Researcher: The target is a DUF2690 domain-containing protein: MAVHRLPRLLAGTLAVLALGVTAPAEASTQAAAAPACKGASCNGKNPNTTGCDKDAVTPAGAVARSAGGGPAVQMRYSKKCNAVWARFESAANSSWRGKLEIKNGKPYVFHASPNYPAYTKMVNAGLATRPCVEHYDGAGGSWACTEKWY

The starting antibody Fv, with heavy and light chains each numbered sequentially: VH: QVQLQQSGPRLVRPSQTLSLTCAISGDSVSTEGAKWSWIRQSPSRGLEWLGRTYLNSKWTNDYAVSVKSRITVNPDTSRNQFTLQLNSVTPEDTALYYCARGGLDKSEKLKFKLYWGQGTLVTVSS VL: QSALTQPASVSGSPGQSITISCTGTSSDDIDINVASWYQQHPDKAPKVLLYEVSKRPSGVSSRFSGSKSGNTASLTISGLQAEDQADYHCSSVDYDNIQVFGGGTKLTVL

Backbone model:
Amino acid sequence: MAVHRLPRLLAGTLAVLALGVTAPAEASTQAAAAPACKGASCNGKNPNTTGCDKDAVTPAGAVARSAGGGPAVQMRYSKKCNAVWARFESAANSSWRGKLEIKNGKPYVFHASPNYPAYTKMVNAGLATRPCVEHYDGAGGSWACTEKWY
Amino acid sequence: QVQLQQSGPRLVRPSQTLSLTCAISGDSVSTEGAKWSWIRQSPSRGLEWLGRTYLNSKWTNDYAVSVKSRITVNPDTSRNQFTLQLNSVTPEDTALYYCARGGLDKSEKLKFKLYWGQGTLVTVSS
Amino acid sequence: QSALTQPASVSGSPGQSITISCTGTSSDDIDINVASWYQQHPDKAPKVLLYEVSKRPSGVSSRFSGSKSGNTASLTISGLQAEDQADYHCSSVDYDNIQVFGGGTKLTVL
């Protein structure tokens, strides 16, 4: 009874072949290759969940260290996403703070974590930025930033 | 032990400059990690941090936005003290003014401490 | 600044525990993770009780404890005593290390 499969006589309905013309799969394949965000569209997004961390590098000199030692904060750059963020090189106690300073903008400030190397959300790499680190001391700390803006 | 001794006038006329001094004993104004602040207290505003000076490779200042255009905090290394200068005062600047030392305390093996001066009641009135 | 909100007053009887809250605004400007607490008796300078939320300087009674949850730091005083009657101030810093204070809380011991 479900010879309704016989309407597959229309299987040759080349409408199926016309569906090959609708190969939107090729368009979706191209869309799958695009980055999750790029430049300003990365602002405030997580470098891990977007995958931007997969091609991340630390530009030469983009590492902030306190004069007294302790964990360093690096600025990470994704060319694919055209985005930057700050990251502690290691786990450390939460009295350590880092920031990504944004020239003429509000910084991203974050605490170290004893459980993982903490990091900030991303910002457009087109902005001038630099990493900073401090050991909070009850009186507001003292930021150690790279001299260079990136 | 760190001690902070304040001095300065207690009555200032409107539009004049309020100047206070905080003399330091038991520490140096140039001590690494030390931060030298002025804080005031009034019934209407409670405690209000005004600004600070400290040595971080060079002398650095941070000021509260509310007074940033009128305030200067300077170290005086030769007399081991620091000063507050608040220009163009109004009756709203009437308050009990404190100096304070914060930050790391090397005499306590880098434990941080906060030390307060005795307070100076400053009245701004014509 | 009004960037840190405290109750204006709290009260308790001797032997009770009380808690004073200190809530930052929902802005990114105040780092509650480094909050401090000060006790102030009449006509005296403030005295630090806690720093970095829960750390107690030497010489401060273990009856004073601190915690945080979300954007709120809390001071708890256990075993309330008459000498605990004072003003209590919370403080923290913004991201440029500018210090801010809460409005203060008057504790009355009944």

Modeller: Every structure and binding outcome here is computed, and none is measured.

Researcher: Light V34, in CDR-L1, rests against target Y136. True or false: light V34L is predicted to outperform the starting sequence in binding.

Modeller: True, by a wide margin, and it becomes the parent sequence. Leucine keeps Y136 and also reaches target R97 and H111. The longer hydrophobic side chain probably fills space that valine leaves open.

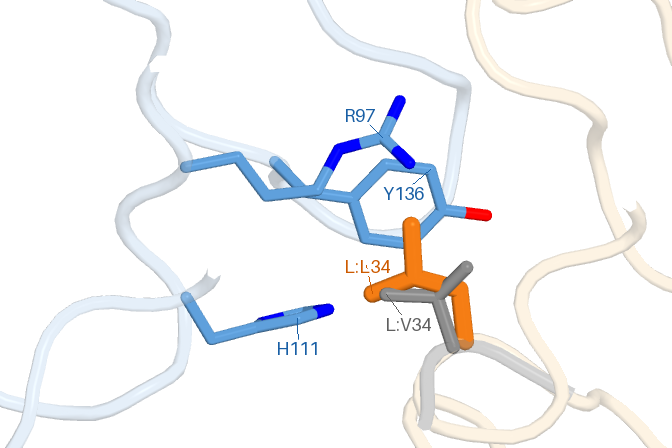
Light V34L, with the old side chain gray, the new one orange, and target R97, H111 and Y136 blue. Only one of the repeated predictions is pictured each time, with dashes for its possible hydrogen bonds; the description keeps to bonds found in a majority of the models.

Researcher: Heavy T60 has no steady target contact, while light Y95 touches target V109 and hydrogen-bonds through its backbone to W143. Would heavy T60K/light Y95V impair predicted recognition?

Modeller: No, recognition stays steady, and the parent sequence stands. The lysine only grazes target S142 and W143. Valine preserves both of tyrosine's contacts, suggesting that the ring is dispensable.

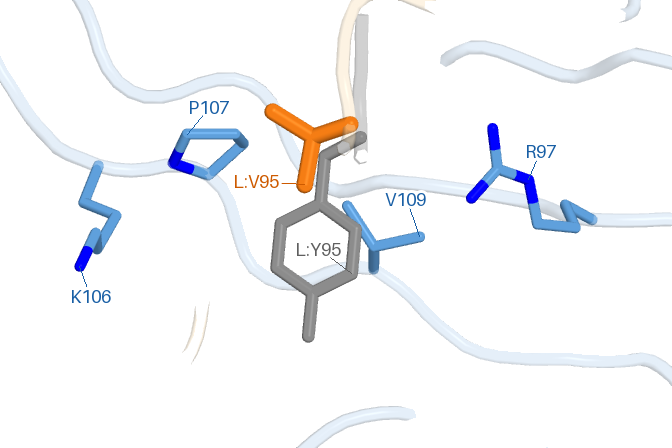
Light Y95V with target R97, K106, P107 and V109.

Researcher: Light V93, in CDR-L3, contacts target Y136. Is light V93F bad news for binding?

Modeller: No, it is good news for predicted binding, and the swap is carried forward. Phenylalanine lies against target G138, A139 and G140 instead. Such small residues leave the loop's backbone exposed, which likely suits a flat ring.

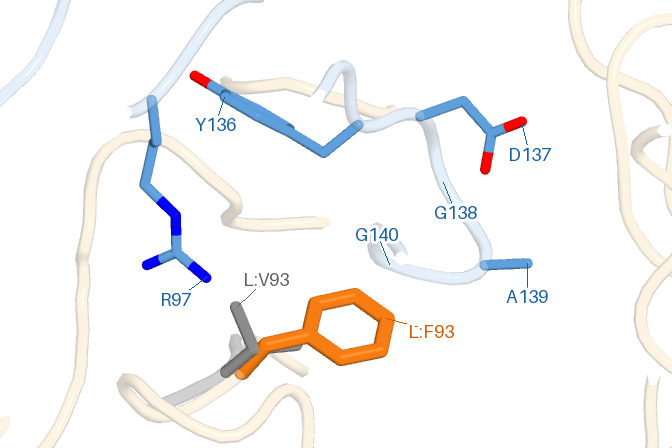
Light V93F with target R97 and Y136 through G140.

Researcher: Light L34 now sits against target R97 and Y136. Does light L34P make the antibody stickier?

Modeller: No, it is predicted to be far less sticky, so leucine stays. Proline contacts target H111 and Y136, with a backbone hydrogen bond to the latter, but leaves R97. Light D31 also loses its salt bridge to R97 and its contacts with H111. Proline's constrained backbone may reshape CDR-L1.

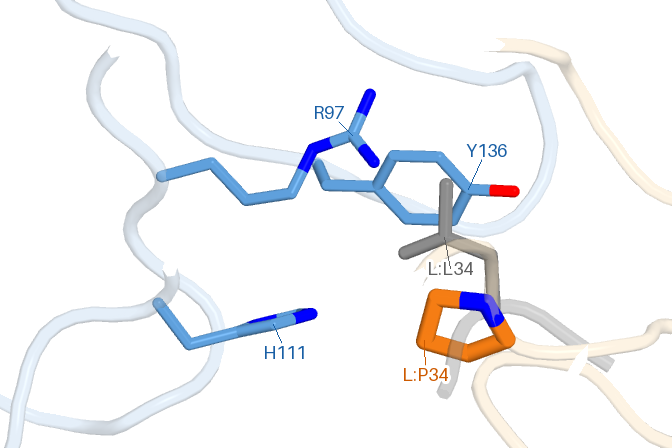
Light L34P with target R97, H111 and Y136.

Researcher: The backbones of light D94 and Y95 hydrogen-bond to target R97 and W143 respectively, and Y95 touches target V109. How does light D94T/Y95V affect the thermodynamic favourability of binding?

Modeller: It goes up in the prediction, and both swaps join the parent sequence. The contacts are unchanged, so they do not explain the gain, and neither swap can be credited alone.

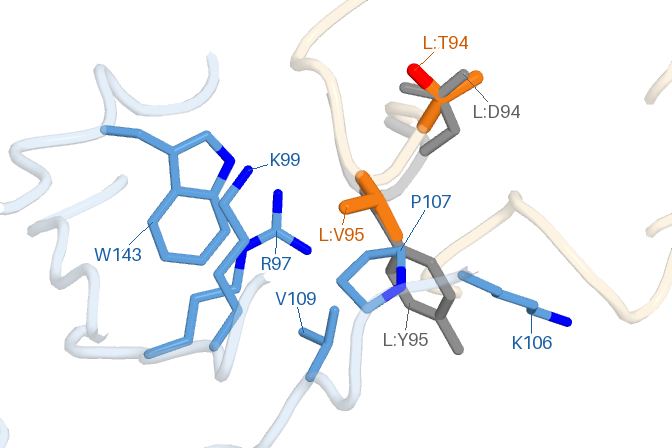
Light D94T/Y95V with target R97, K99, V109 and W143.

Researcher: Heavy R52 hydrogen-bonds to the target backbone at A139 and G141, and light F93 covers target G138 through G140. True or false: heavy R52Y/light F93Q would outperform the parent sequence.

Modeller: False, it is predicted to underperform badly and is dropped. No reliable bound arrangement emerges, so there are no new contacts to interpret. Disturbing two holds on one loop may be responsible, but their effects cannot be separated.

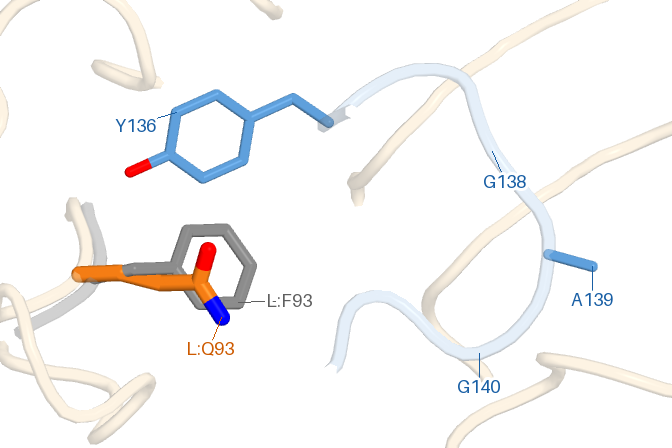
Light F93Q with target Y136, G138, A139 and G140.

Researcher: Light D96 just brushes target K99. Is it true that light D96N would impair recognition?

Modeller: Not true; predicted recognition holds steady, and the parent sequence is kept. Asparagine has no lasting target contact, so the negative charge here apparently contributes little.

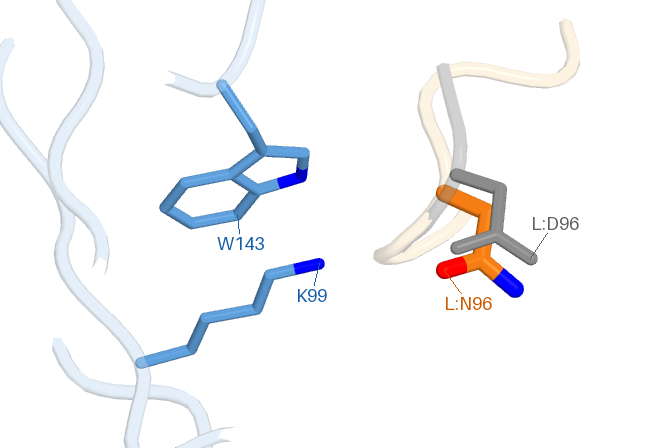
Light D96N with target K99 and W143.

Researcher: Light N97 hydrogen-bonds to target R97, E134 and the backbone of G141, and also nestles against that glycine. Is light N97S bad news for binding?

Modeller: Yes, predicted binding is much worse, so asparagine stays. Serine keeps the bonds to target R97 and E134 but loses G141, while light Y51 and F93 lose target G138. Serine is probably too short to link the target's strands to its glycine-rich loop.

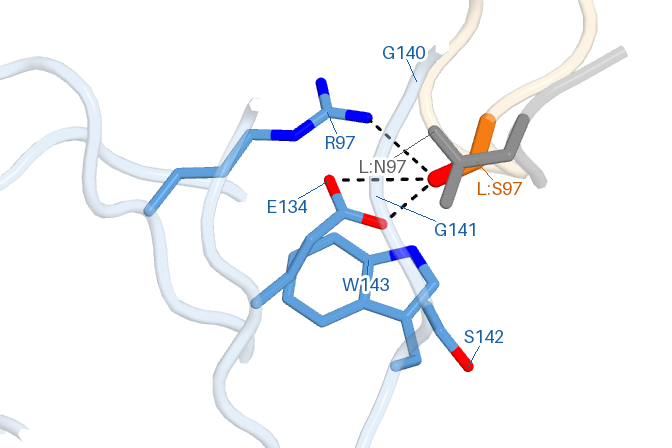
Light N97S with target R97, E134 and G140 through W143.

Researcher: Heavy K35, in CDR-H1, lies along target A139 and G141 and hydrogen-bonds to the G140 backbone. Does heavy K35F make the antibody stickier?

Modeller: No, far less sticky in the prediction, and the swap is discarded. Phenylalanine touches target G140 and G141 without the hydrogen bond. Light N33 also loses its bond to target H111, and light L34 its contact with target R97. A rigid ring replacing a flexible, charged chain may shift how the antibody sits.

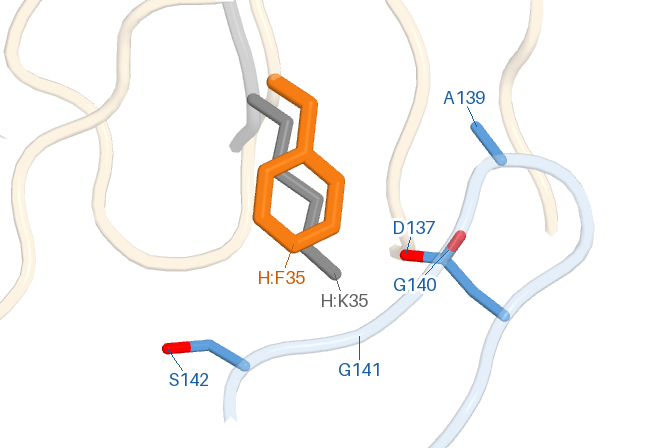
Heavy K35F with target D137 and A139 through S142.

Researcher: Heavy G102, in CDR-H3, grazes target A139, and light N97 links target R97, E134 and G141. What does heavy G102A/light N97G do to the thermodynamic favourability of binding?

Modeller: Computed favourability drops sharply, and the parent sequence stands. The complex is too uncertain to assign contacts. Losing asparagine is a plausible cause, given the serine variant, though the alanine could contribute.

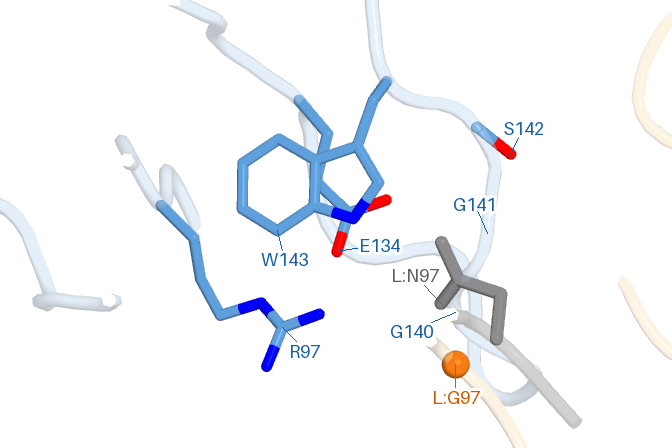
Light N97G with target R97, E134 and G140 through W143.

Researcher: Heavy G102Q changes only that glycine at the edge of target A139. True or false: this variant would outperform the parent sequence.

Modeller: False, the two are predicted to tie, so glycine stays. Glutamine settles against target A139, while heavy K35 loses that contact and its bond to target G140. The gain and losses may cancel, and that bond alone seems not to explain the lysine's value.

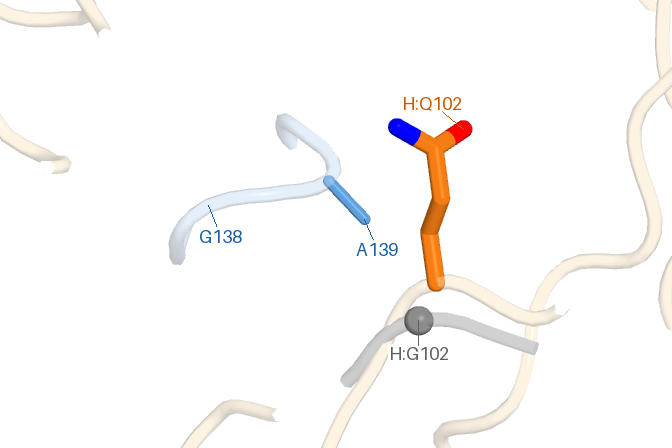
Heavy G102Q with target G138 and A139.

Researcher: Light V95 touches target V109, and its backbone bonds to target W143. Would light V95I impair recognition?

Modeller: No, modelled recognition is about the same, and valine is retained. Isoleucine keeps both contacts and adds target P107. Extra bulk seems to offer little here, and the backbone bond needs no particular one of these side chains.

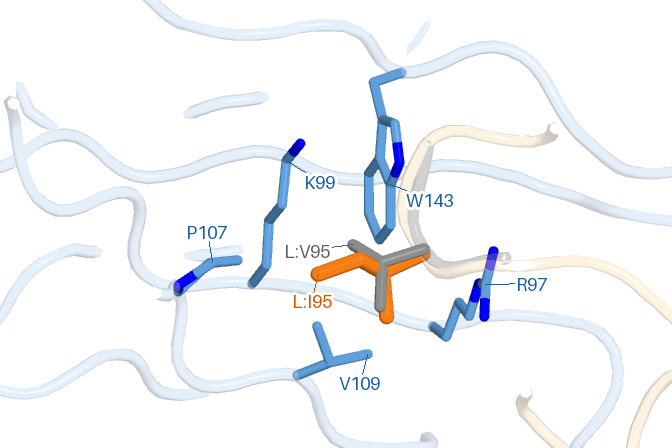
Light V95I with target P107, V109 and W143.

Researcher: Heavy L104 skims target H135 and D137, while light F93 lies over target G138 through G140. Is heavy L104R/light F93L bad news for binding?

Modeller: Yes, the predicted loss is large, and neither swap is kept. Arginine presses against target H135 and D137 and bonds to the Y136 backbone. Leucine contacts Y136 instead of G138 through G140, and heavy R52 loses its bond to target G141. A looser hold on that loop may be the cause, though neither swap is isolated.

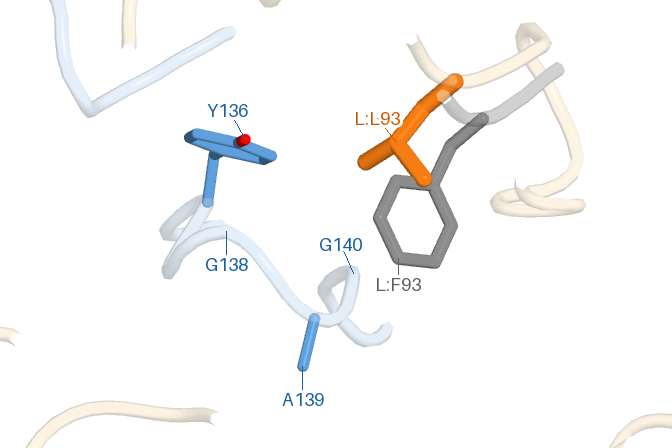
Light F93L with target Y136, G138, A139 and G140.

Researcher: Heavy E32, in CDR-H1, makes no consistent target contact. Does heavy E32S make the antibody stickier?

Modeller: No, it is expected to be about equally sticky, and the parent sequence is unchanged. Serine makes no consistent contact either, which probably explains the tie.

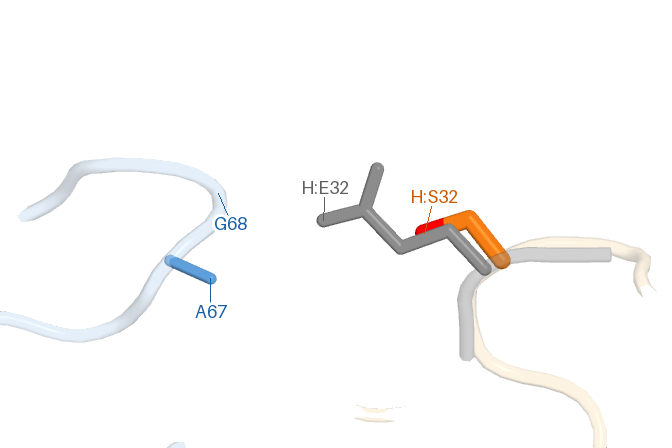
Heavy E32S with target A67 and G68.

Researcher: Heavy N56, in CDR-H2, lightly touches target A67, S142 and W143. How does heavy N56S affect the thermodynamic favourability of binding?

Modeller: It is essentially unaffected in the prediction, so asparagine remains. Serine brushes only target S142, suggesting that these peripheral contacts carry little weight.

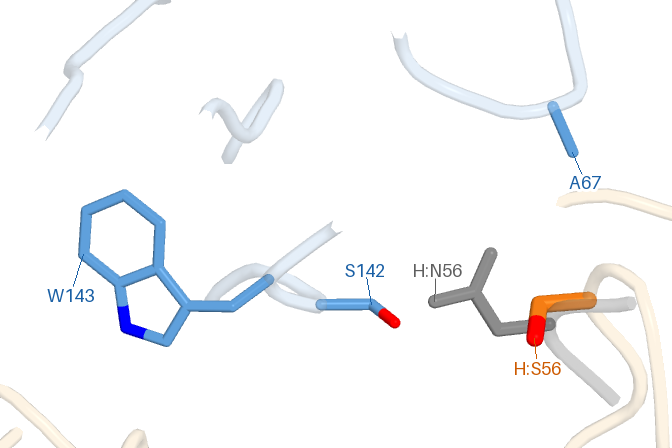
Heavy N56S with target A67, S142 and W143.

Researcher: Heavy G102 hardly meets target A139, while light D31 forms a salt bridge with target R97 and a hydrogen bond with H111. True or false: heavy G102L/light D31Y would outperform the parent sequence.

Modeller: False, it is predicted to fall far short and is set aside. Leucine rests on target A139. Tyrosine contacts target H111 and Y136 and bonds to the latter, but both of aspartate's polar interactions disappear. Losing the charge pair may be costly, although leucine could share the blame.

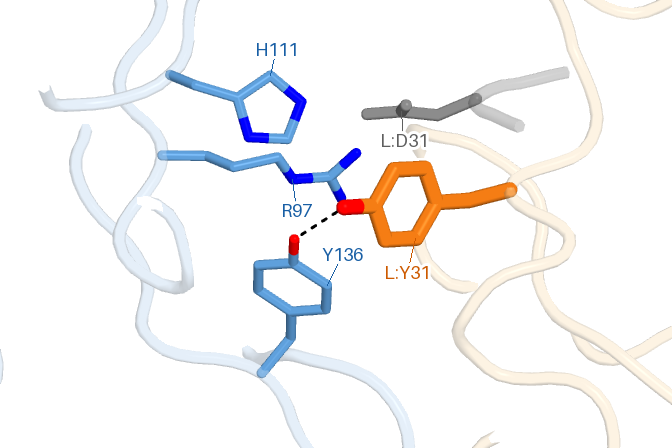
Light D31Y with target R97, H111 and Y136.

Researcher: Which variant is best overall?

Modeller: Light V34L/V93F/D94T/Y95V, with the heavy chain unchanged. It has a confidently modelled interface and is predicted to bind far better than the start: VH: QVQLQQSGPRLVRPSQTLSLTCAISGDSVSTEGAKWSWIRQSPSRGLEWLGRTYLNSKWTNDYAVSVKSRITVNPDTSRNQFTLQLNSVTPEDTALYYCARGGLDKSEKLKFKLYWGQGTLVTVSS VL: QSALTQPASVSGSPGQSITISCTGTSSDDIDINLASWYQQHPDKAPKVLLYEVSKRPSGVSSRFSGSKSGNTASLTISGLQAEDQADYHCSSFTVDNIQVFGGGTKLTVL

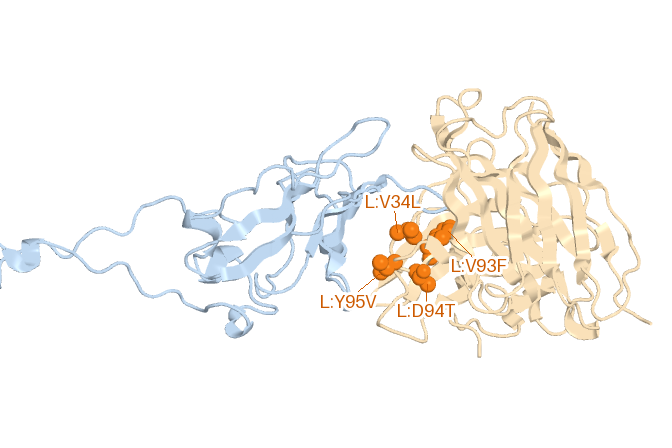
The final complex, with the target pale blue, the antibody pale orange and side chains that differ from the start as orange spheres.

Researcher: What does this target want from a binder?

Modeller: The predictions favour holding its glycine-rich loop and neighbouring strands together. On target G138 through G141, that means an aromatic ring at light 93 and lysine at heavy 35, alongside backbone hydrogen bonds from heavy R52. Asparagine at light 97 ties this loop to target R97 and E134, and leucine at light 34 supplies hydrophobic bulk against target R97 and Y136. Light D31 pairs with target R97, though its importance, like that of heavy R52, is inferred only from contacts and double swaps. Light T94 and V95 are favoured as a pair.

The predictions argue against proline at light 34, a shorter side chain at light 97 and phenylalanine at heavy 35. Single swaps at the margins, at heavy 32 and 56 or light 96, make little difference to predicted binding.